Interviewer: The starting design is a minibinder against a DUF4232 domain-containing protein from Embleya.

The target sequence, possibly a single domain: MTTPNASARPVGCPESGLRITAEEPDAAMGLRATSLTMVNCGDTTRTVTGYPGIRVLDAEQAALDVEIEPGAASILTMENFQAEPRPVTLRPGERAISAVAWRNTVTDGAGAARNGRYLDVAPLPGQSRQQIAIPGGIDLGNTRRLGMGPWHTAG

The starting binder: RHFRLEGLTKEDLDELEKILEKMEREATSPVRLMITKKYLKLIRHVKRTGRTEGPAPVEEADGRIVIVDLAKGLQELIDFVNRWLAKQ

Predicted complex (target, then binder):
């Protein structure tokens, strides 16, 4: 019987080595926004360039029909959302930051308001997603749009 | 310190503004900074007009005009400040 190697990943670290969390959303006059943090919880250096891969899930964990907008220009104007993606290199323990934003607008005649419960987020599109429960939910109104920013180094 | 919308005084409004100004100076997240600036606009509007309820038009940084329910906006502002204070 072989002894397990001491380099095992911490509990809760995805096989990719990149764990994503979200802050509790801030709300201001119809706008909602929160930061996504991606920590390298693995033991090797990793580089990402681009936007997270995002789906919005309802309480039954089914994907909602929501337009995910890189750059979020239809939702807000803010450099951290509109900036061009640049490579982010993360040594073990280092973090990258992205953000999401949405509005809770309800327009007559555009259908029922929709409410998400989770963000289902991957470091990049096509990679394995991680479900993140969002305290207070994701009140999209009936416009069904959520914007995102590219990954940046954490400060 | 914990603020509540019920019984909000002029002194509370002054204190909320000062805390928001500190939050603006200390913000390390661009999202948090943007939200803090929105609340500074709101508290300054309330201080200027003396109104704490009813609809008001508020211009966002990108030029959009949003109709704000002042009582709801103030409650959200108070919650935002209280969360920050709890972390100090």

How does it sit?

Designer: Its second helix lies across the target's Asp26 to Ser35 stretch and reaches Met78, while its strands approach the target's Met29 and Arg103. Every structure and binding outcome here is computed, with no experiment behind it.

Interviewer: Characterise binding with asparagine in place of the binder's Asp62 and glutamate in place of Phe80.

Designer: Greatly impaired, by prediction, with no reliable pose. Asp62 grazes the target's Leu76 and Thr77, and Phe80 rests on its Asp26. Glutamate might repel that aspartate, but the changes can't be separated.

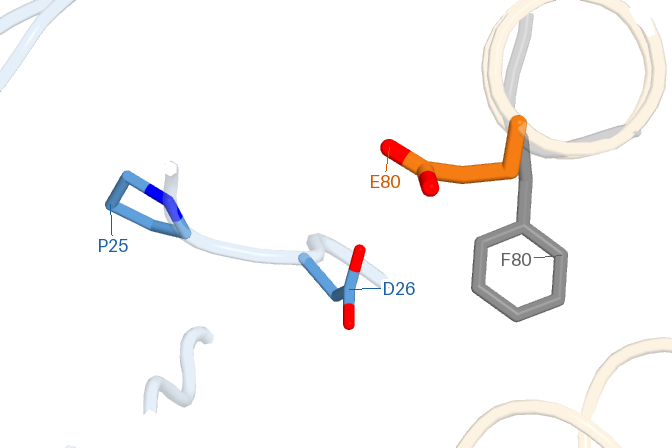
Glutamate in place of Phe80, overlaid on the earlier pose near target Pro25 and Asp26, with the old side chain gray, the new orange and target residues blue. Only one of the repeated predictions is pictured each time, with dashes for its possible hydrogen bonds; only those that persist from model to model count as bonds in the text.

Interviewer: What would you anticipate from valine in place of Ile35?

Designer: A predicted decline. Both residues touch the target's Asp26 and Ala28 from the second helix, so I infer that the shorter valine fills the space less well.

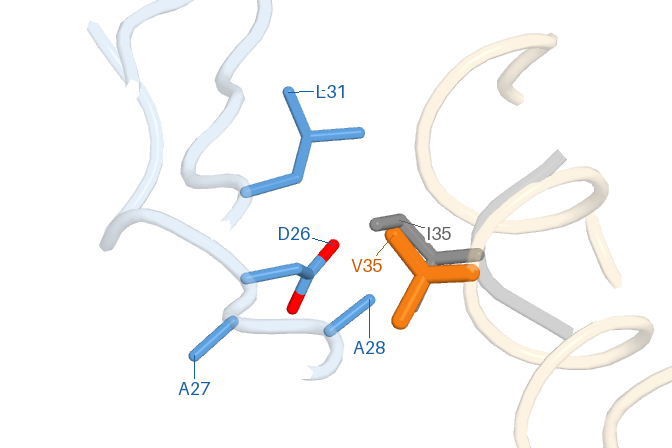
Valine in place of Ile35, with target Asp26, Ala27, Ala28 and Leu31.

Interviewer: If I skip leucine in place of Arg32, do I miss a better binder?

Designer: No, predicted binding declines. This helix arginine forms salt bridges with the target's Glu23 and Asp26. Leucine only brushes Asp26, apparently offering little in exchange.

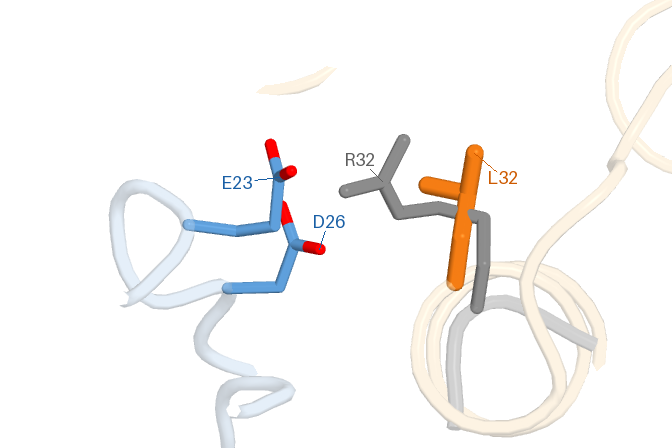
Leucine in place of Arg32, with target Glu23 and Asp26.

Interviewer: Describe the outcome of proline in place of Tyr39 and leucine in place of Phe80.

Designer: Predicted binding is far poorer, and no dependable pose emerges. Tyr39 hydrogen-bonds to the target's Ala27 backbone and lies against Ala28. Proline can't donate that bond and may distort the helix, though replacing Phe80 beside target Asp26 could also matter.

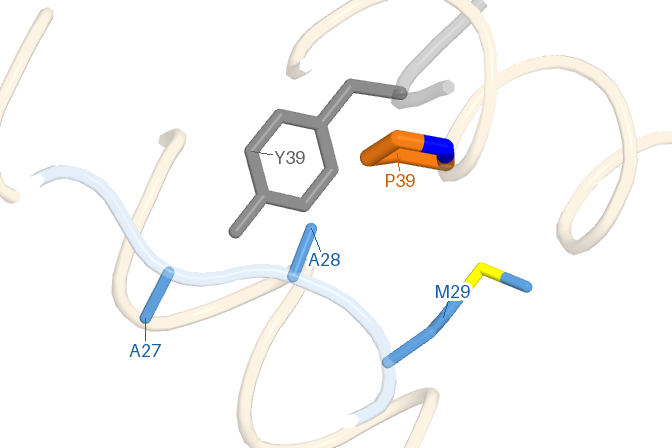
Proline in place of Tyr39, with target Ala27, Ala28 and Met29.

Interviewer: What would you expect from isoleucine in place of Val31 and tyrosine in place of Arg32?

Designer: A large predicted improvement, making this the running best. Valine touches the target's Ala33; isoleucine also reaches Thr34 and Met78. Tyrosine gives up the salt bridges and merely grazes target Asp26, while the binder's Asp62 and Arg64 gain hydrogen bonds. Fuller hydrophobic packing is a plausible reason, but neither change earns the credit alone.

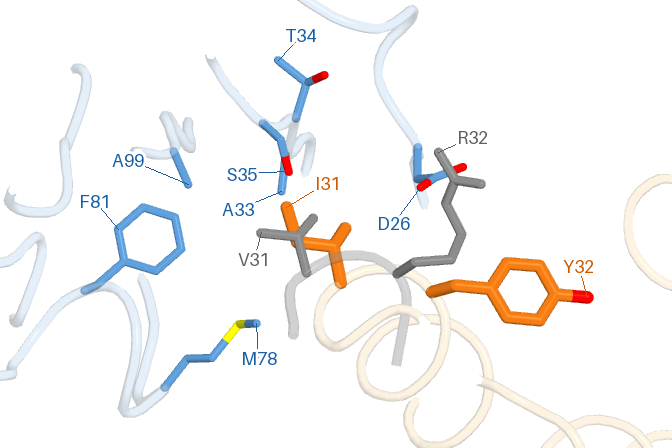
Isoleucine in place of Val31 and tyrosine in place of Arg32, with target Asp26, Ala33, Thr34 and Met78.

Interviewer: Would dropping asparagine in place of Lys38 cost me a better binder?

Designer: Yes, keep it; it is predicted to bind far better and becomes the running best. Lysine lies against the target's Ala28, Met29 and Leu31, but brings positive charge close to its Arg103. Neutral asparagine keeps just the Met29 contact, so relief from repulsion probably outweighs the lost packing.

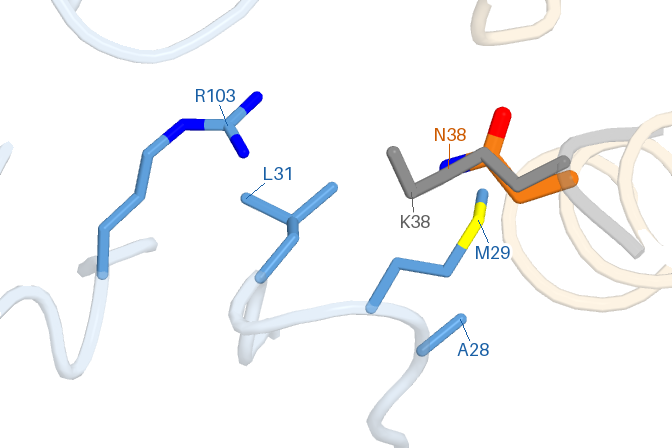
Asparagine in place of Lys38, with target Ala28, Met29, Leu31 and Arg103.

Interviewer: Characterise binding with valine in place of Ile31 and arginine in place of Met34.

Designer: Severely impaired in the prediction, and the binder shifts. Isoleucine sits firmly on the target's Ala33, Thr34 and Ser35, whereas valine makes only glancing contacts. Arginine, like methionine, touches target Met78. Looser packing at 31 may contribute.

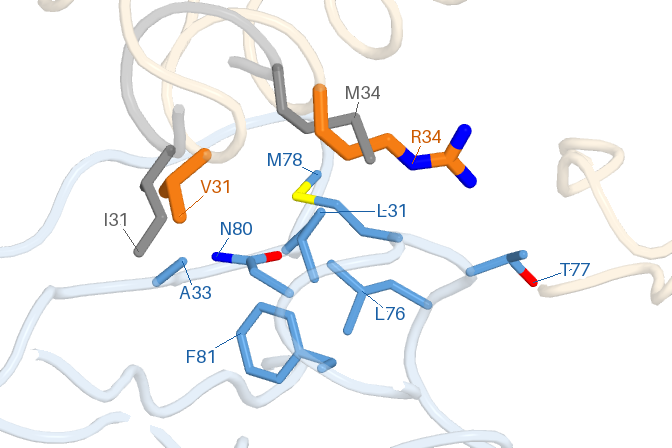
Valine in place of Ile31 and arginine in place of Met34, with target Ala33, Thr77 and Met78.

Interviewer: What do you anticipate from valine in place of Pro30 and threonine in place of Asp62?

Designer: A decline in modelled binding. Valine meets the target's Met78 more fully than proline, but in the binder's loop threonine loses aspartate's hydrogen bond to the target's Thr77 backbone. The binder's Arg64 also trades its backbone bonds to target Ala73 and Leu76 for Ser74. Disturbing that network may be the cost.

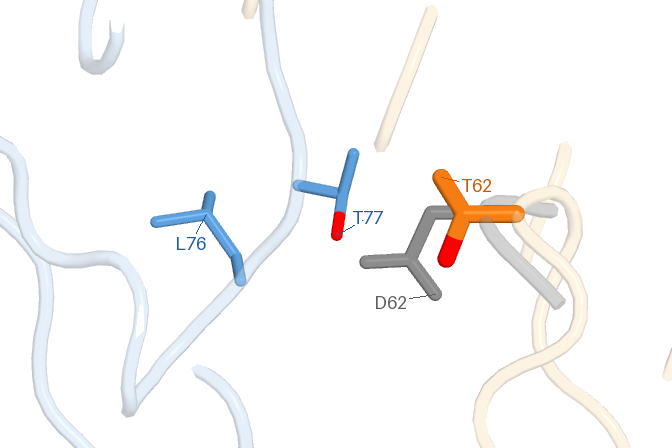
Threonine in place of Asp62, with target Leu76 and Thr77.

Interviewer: Suppose I omit isoleucine in place of Pro30 with valine in place of Ile35. Am I missing a better binder?

Designer: No, expected binding falls. Ile30 settles against the target's Met78 and Asn80, which proline hardly reaches, but Val35 loses target Ala28. That fits the earlier decline with valine alone.

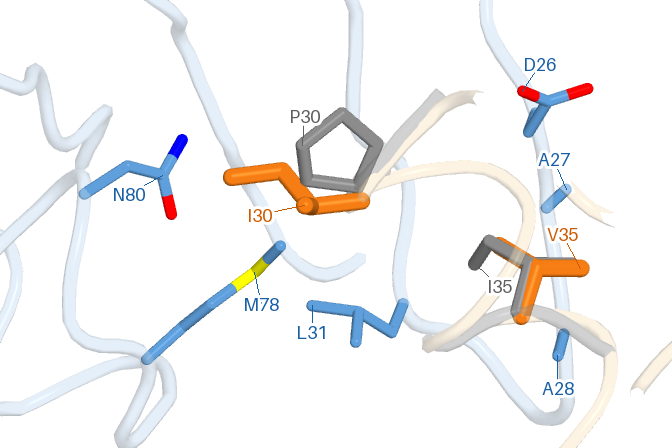
Isoleucine in place of Pro30 and valine in place of Ile35, with target Ala28, Met78 and Asn80.

Interviewer: How does binding fare with arginine in place of Met34 and alanine in place of Val66?

Designer: Much worse, as predicted, with no trustworthy pose. Met34 rests on the target's Met78, and Val66, in the second strand, only skims its Met29 and Arg103. Those contacts don't reveal which change is responsible.

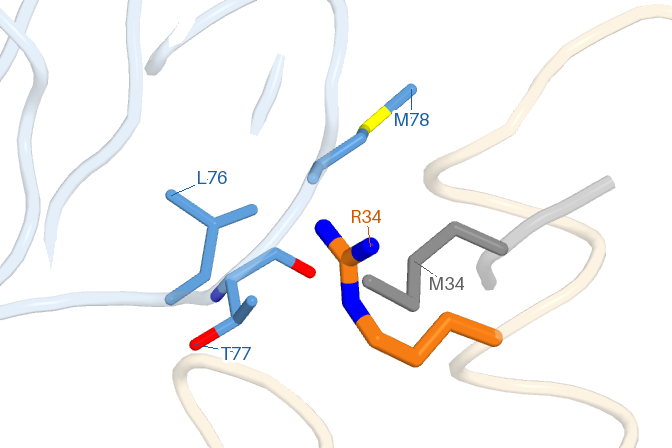
Arginine in place of Met34, overlaid on the earlier pose, with target Leu76, Thr77 and Met78.

Interviewer: What would you expect from lysine in place of Tyr39 and tyrosine in place of Glu60?

Designer: Essentially no predicted difference, so the running best stands. Lysine exchanges the backbone bond to target Ala27 for a salt bridge with Asp26. On the first strand, Tyr60 replaces the salt bridge to target Arg103 with a hydrogen bond, bonds to the Met29 backbone and touches Leu31. Gains and losses may cancel.

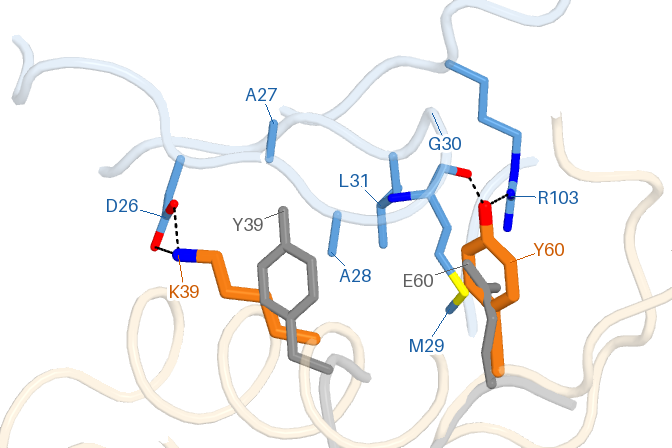
Lysine in place of Tyr39 and tyrosine in place of Glu60, with target Asp26, Ala27, Met29 and Arg103.

Interviewer: Would leaving out arginine in place of Met34 with asparagine in place of Tyr39 mean missing a better binder?

Designer: Yes, it is predicted to bind better and becomes the running best. Arginine keeps the contact with target Met78 and adds a hydrogen bond to the Thr77 backbone. The smaller asparagine preserves the bond to target Ala27, and the binder's Ile31 now reaches target Met78, Phe81 and Ala99. Arginine's earlier setbacks may therefore depend on its companion changes; the credit here goes to the pair.

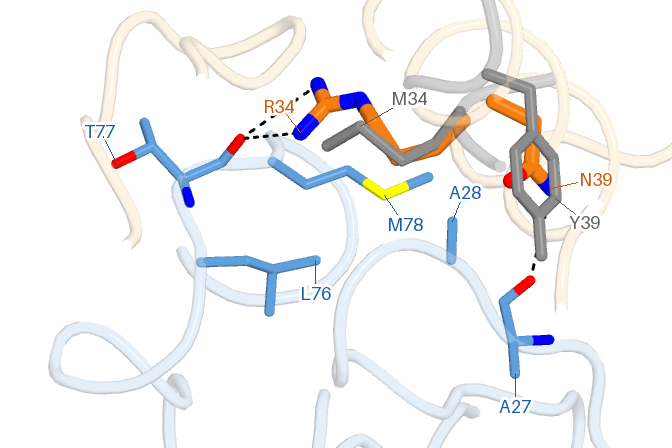
Arginine in place of Met34 and asparagine in place of Tyr39, with target Ala27, Thr77 and Met78.

Interviewer: Characterise binding with glycine in place of Val58 and tyrosine in place of Val66.

Designer: Heavily impaired, by prediction, with no convincing pose. Val58 presses on the target's Met29, and Val66 lightly touches it. Glycine removes that packing and may loosen the first strand, while tyrosine could crowd the site.

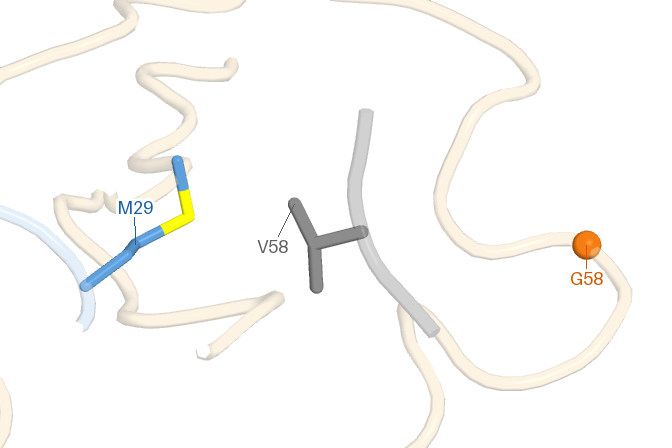
Glycine in place of Val58, overlaid on the earlier pose, with target Met29.

Interviewer: What would you anticipate from alanine in place of Leu42?

Designer: A steep predicted decline, with a shifted pose. Alanine still touches the target's Met29 from the second helix, as leucine does, but the binder's Asn38 and Glu60 lose hold of it. Leucine's bulk probably helps seat that methionine.

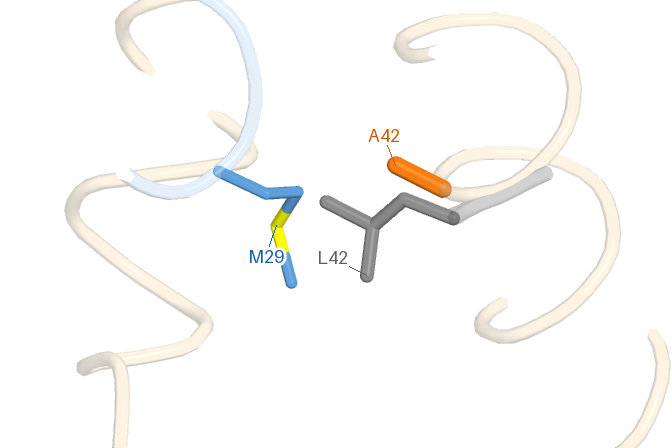
Alanine in place of Leu42, with target Met29.

Interviewer: If I drop valine in place of Ile31 with lysine in place of Leu42, do I miss a better binder?

Designer: No, computed binding declines. Valine retains the target's Ala33 and Thr34 but loses Met78, Phe81 and Ala99. Lysine still touches target Met29, perhaps because its long chain partly substitutes for leucine. Either change could contribute.

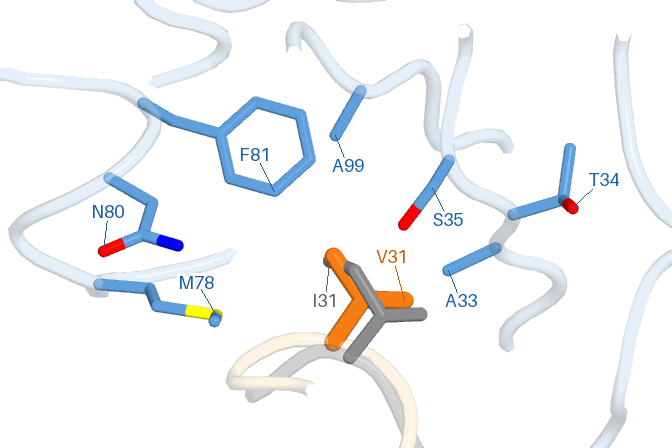
Valine in place of Ile31, with target Ala33, Thr34, Met78, Phe81 and Ala99.

Interviewer: Describe the outcome of asparagine in place of Arg83.

Designer: Predicted binding is about the same, so the running best stays. From the third helix, arginine forms salt bridges with the target's Glu24 and Asp26 and bonds to its Pro25 backbone. Asparagine makes no lasting contact. The contacts don't explain why that costs so little.

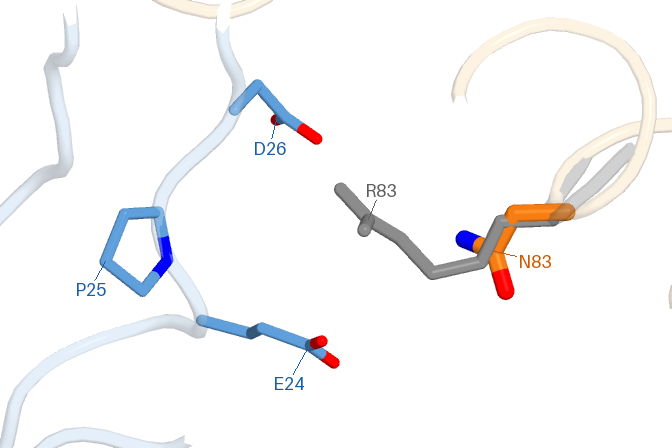
Asparagine in place of Arg83, with target Glu24, Pro25 and Asp26.

Interviewer: Which design is best overall?

Designer: The variant carrying Ile31, Tyr32, Arg34, Asn38 and Asn39. Its modelled interface is confident, and it is predicted to bind far better than the start.

Its sequence: RHFRLEGLTKEDLDELEKILEKMEREATSPIYLRITKNNLKLIRHVKRTGRTEGPAPVEEADGRIVIVDLAKGLQELIDFVNRWLAKQ

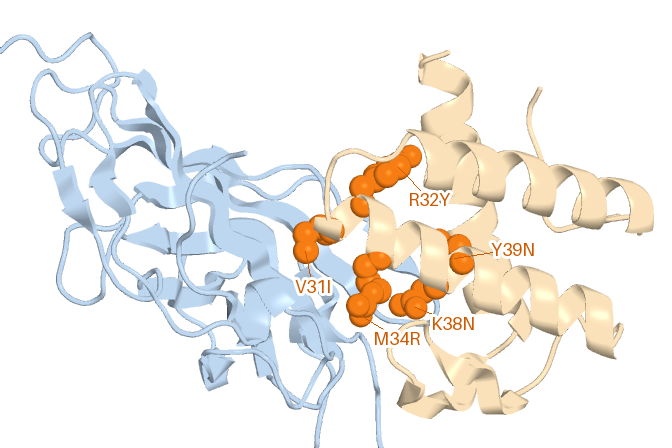
The final complex, with the target pale blue, the binder pale orange and side chains that differ from the start as orange spheres.

Interviewer: What does this target want from a binder?

Designer: The predictions favor well-filled hydrophobic contacts: isoleucine at binder position 31 against the target's Ala33, Met78 and Phe81, isoleucine at 35 over its Asp26 to Ala28, and Leu42 and Val58 around its Met29. They favor neutral asparagine at 38, where lysine sits near target Arg103.

Hydrogen bonds to the target's backbone accompany that packing, from Asn39 to Ala27, Arg34 and Asp62 to Thr77, and Arg64 to Ala73 and Leu76. Arg34 is favored only alongside Asn39, and Tyr32 only alongside Ile31. Salt bridges are less dependable guides, since those of the binder's Arg83 appear dispensable.

Avoid shrinking binder positions 35 and 42 or putting leucine at 32. On evidence from paired changes only, be wary of valine at 31, proline at 39, glycine at 58, and replacing the binder's Asp62, Val66 or Phe80.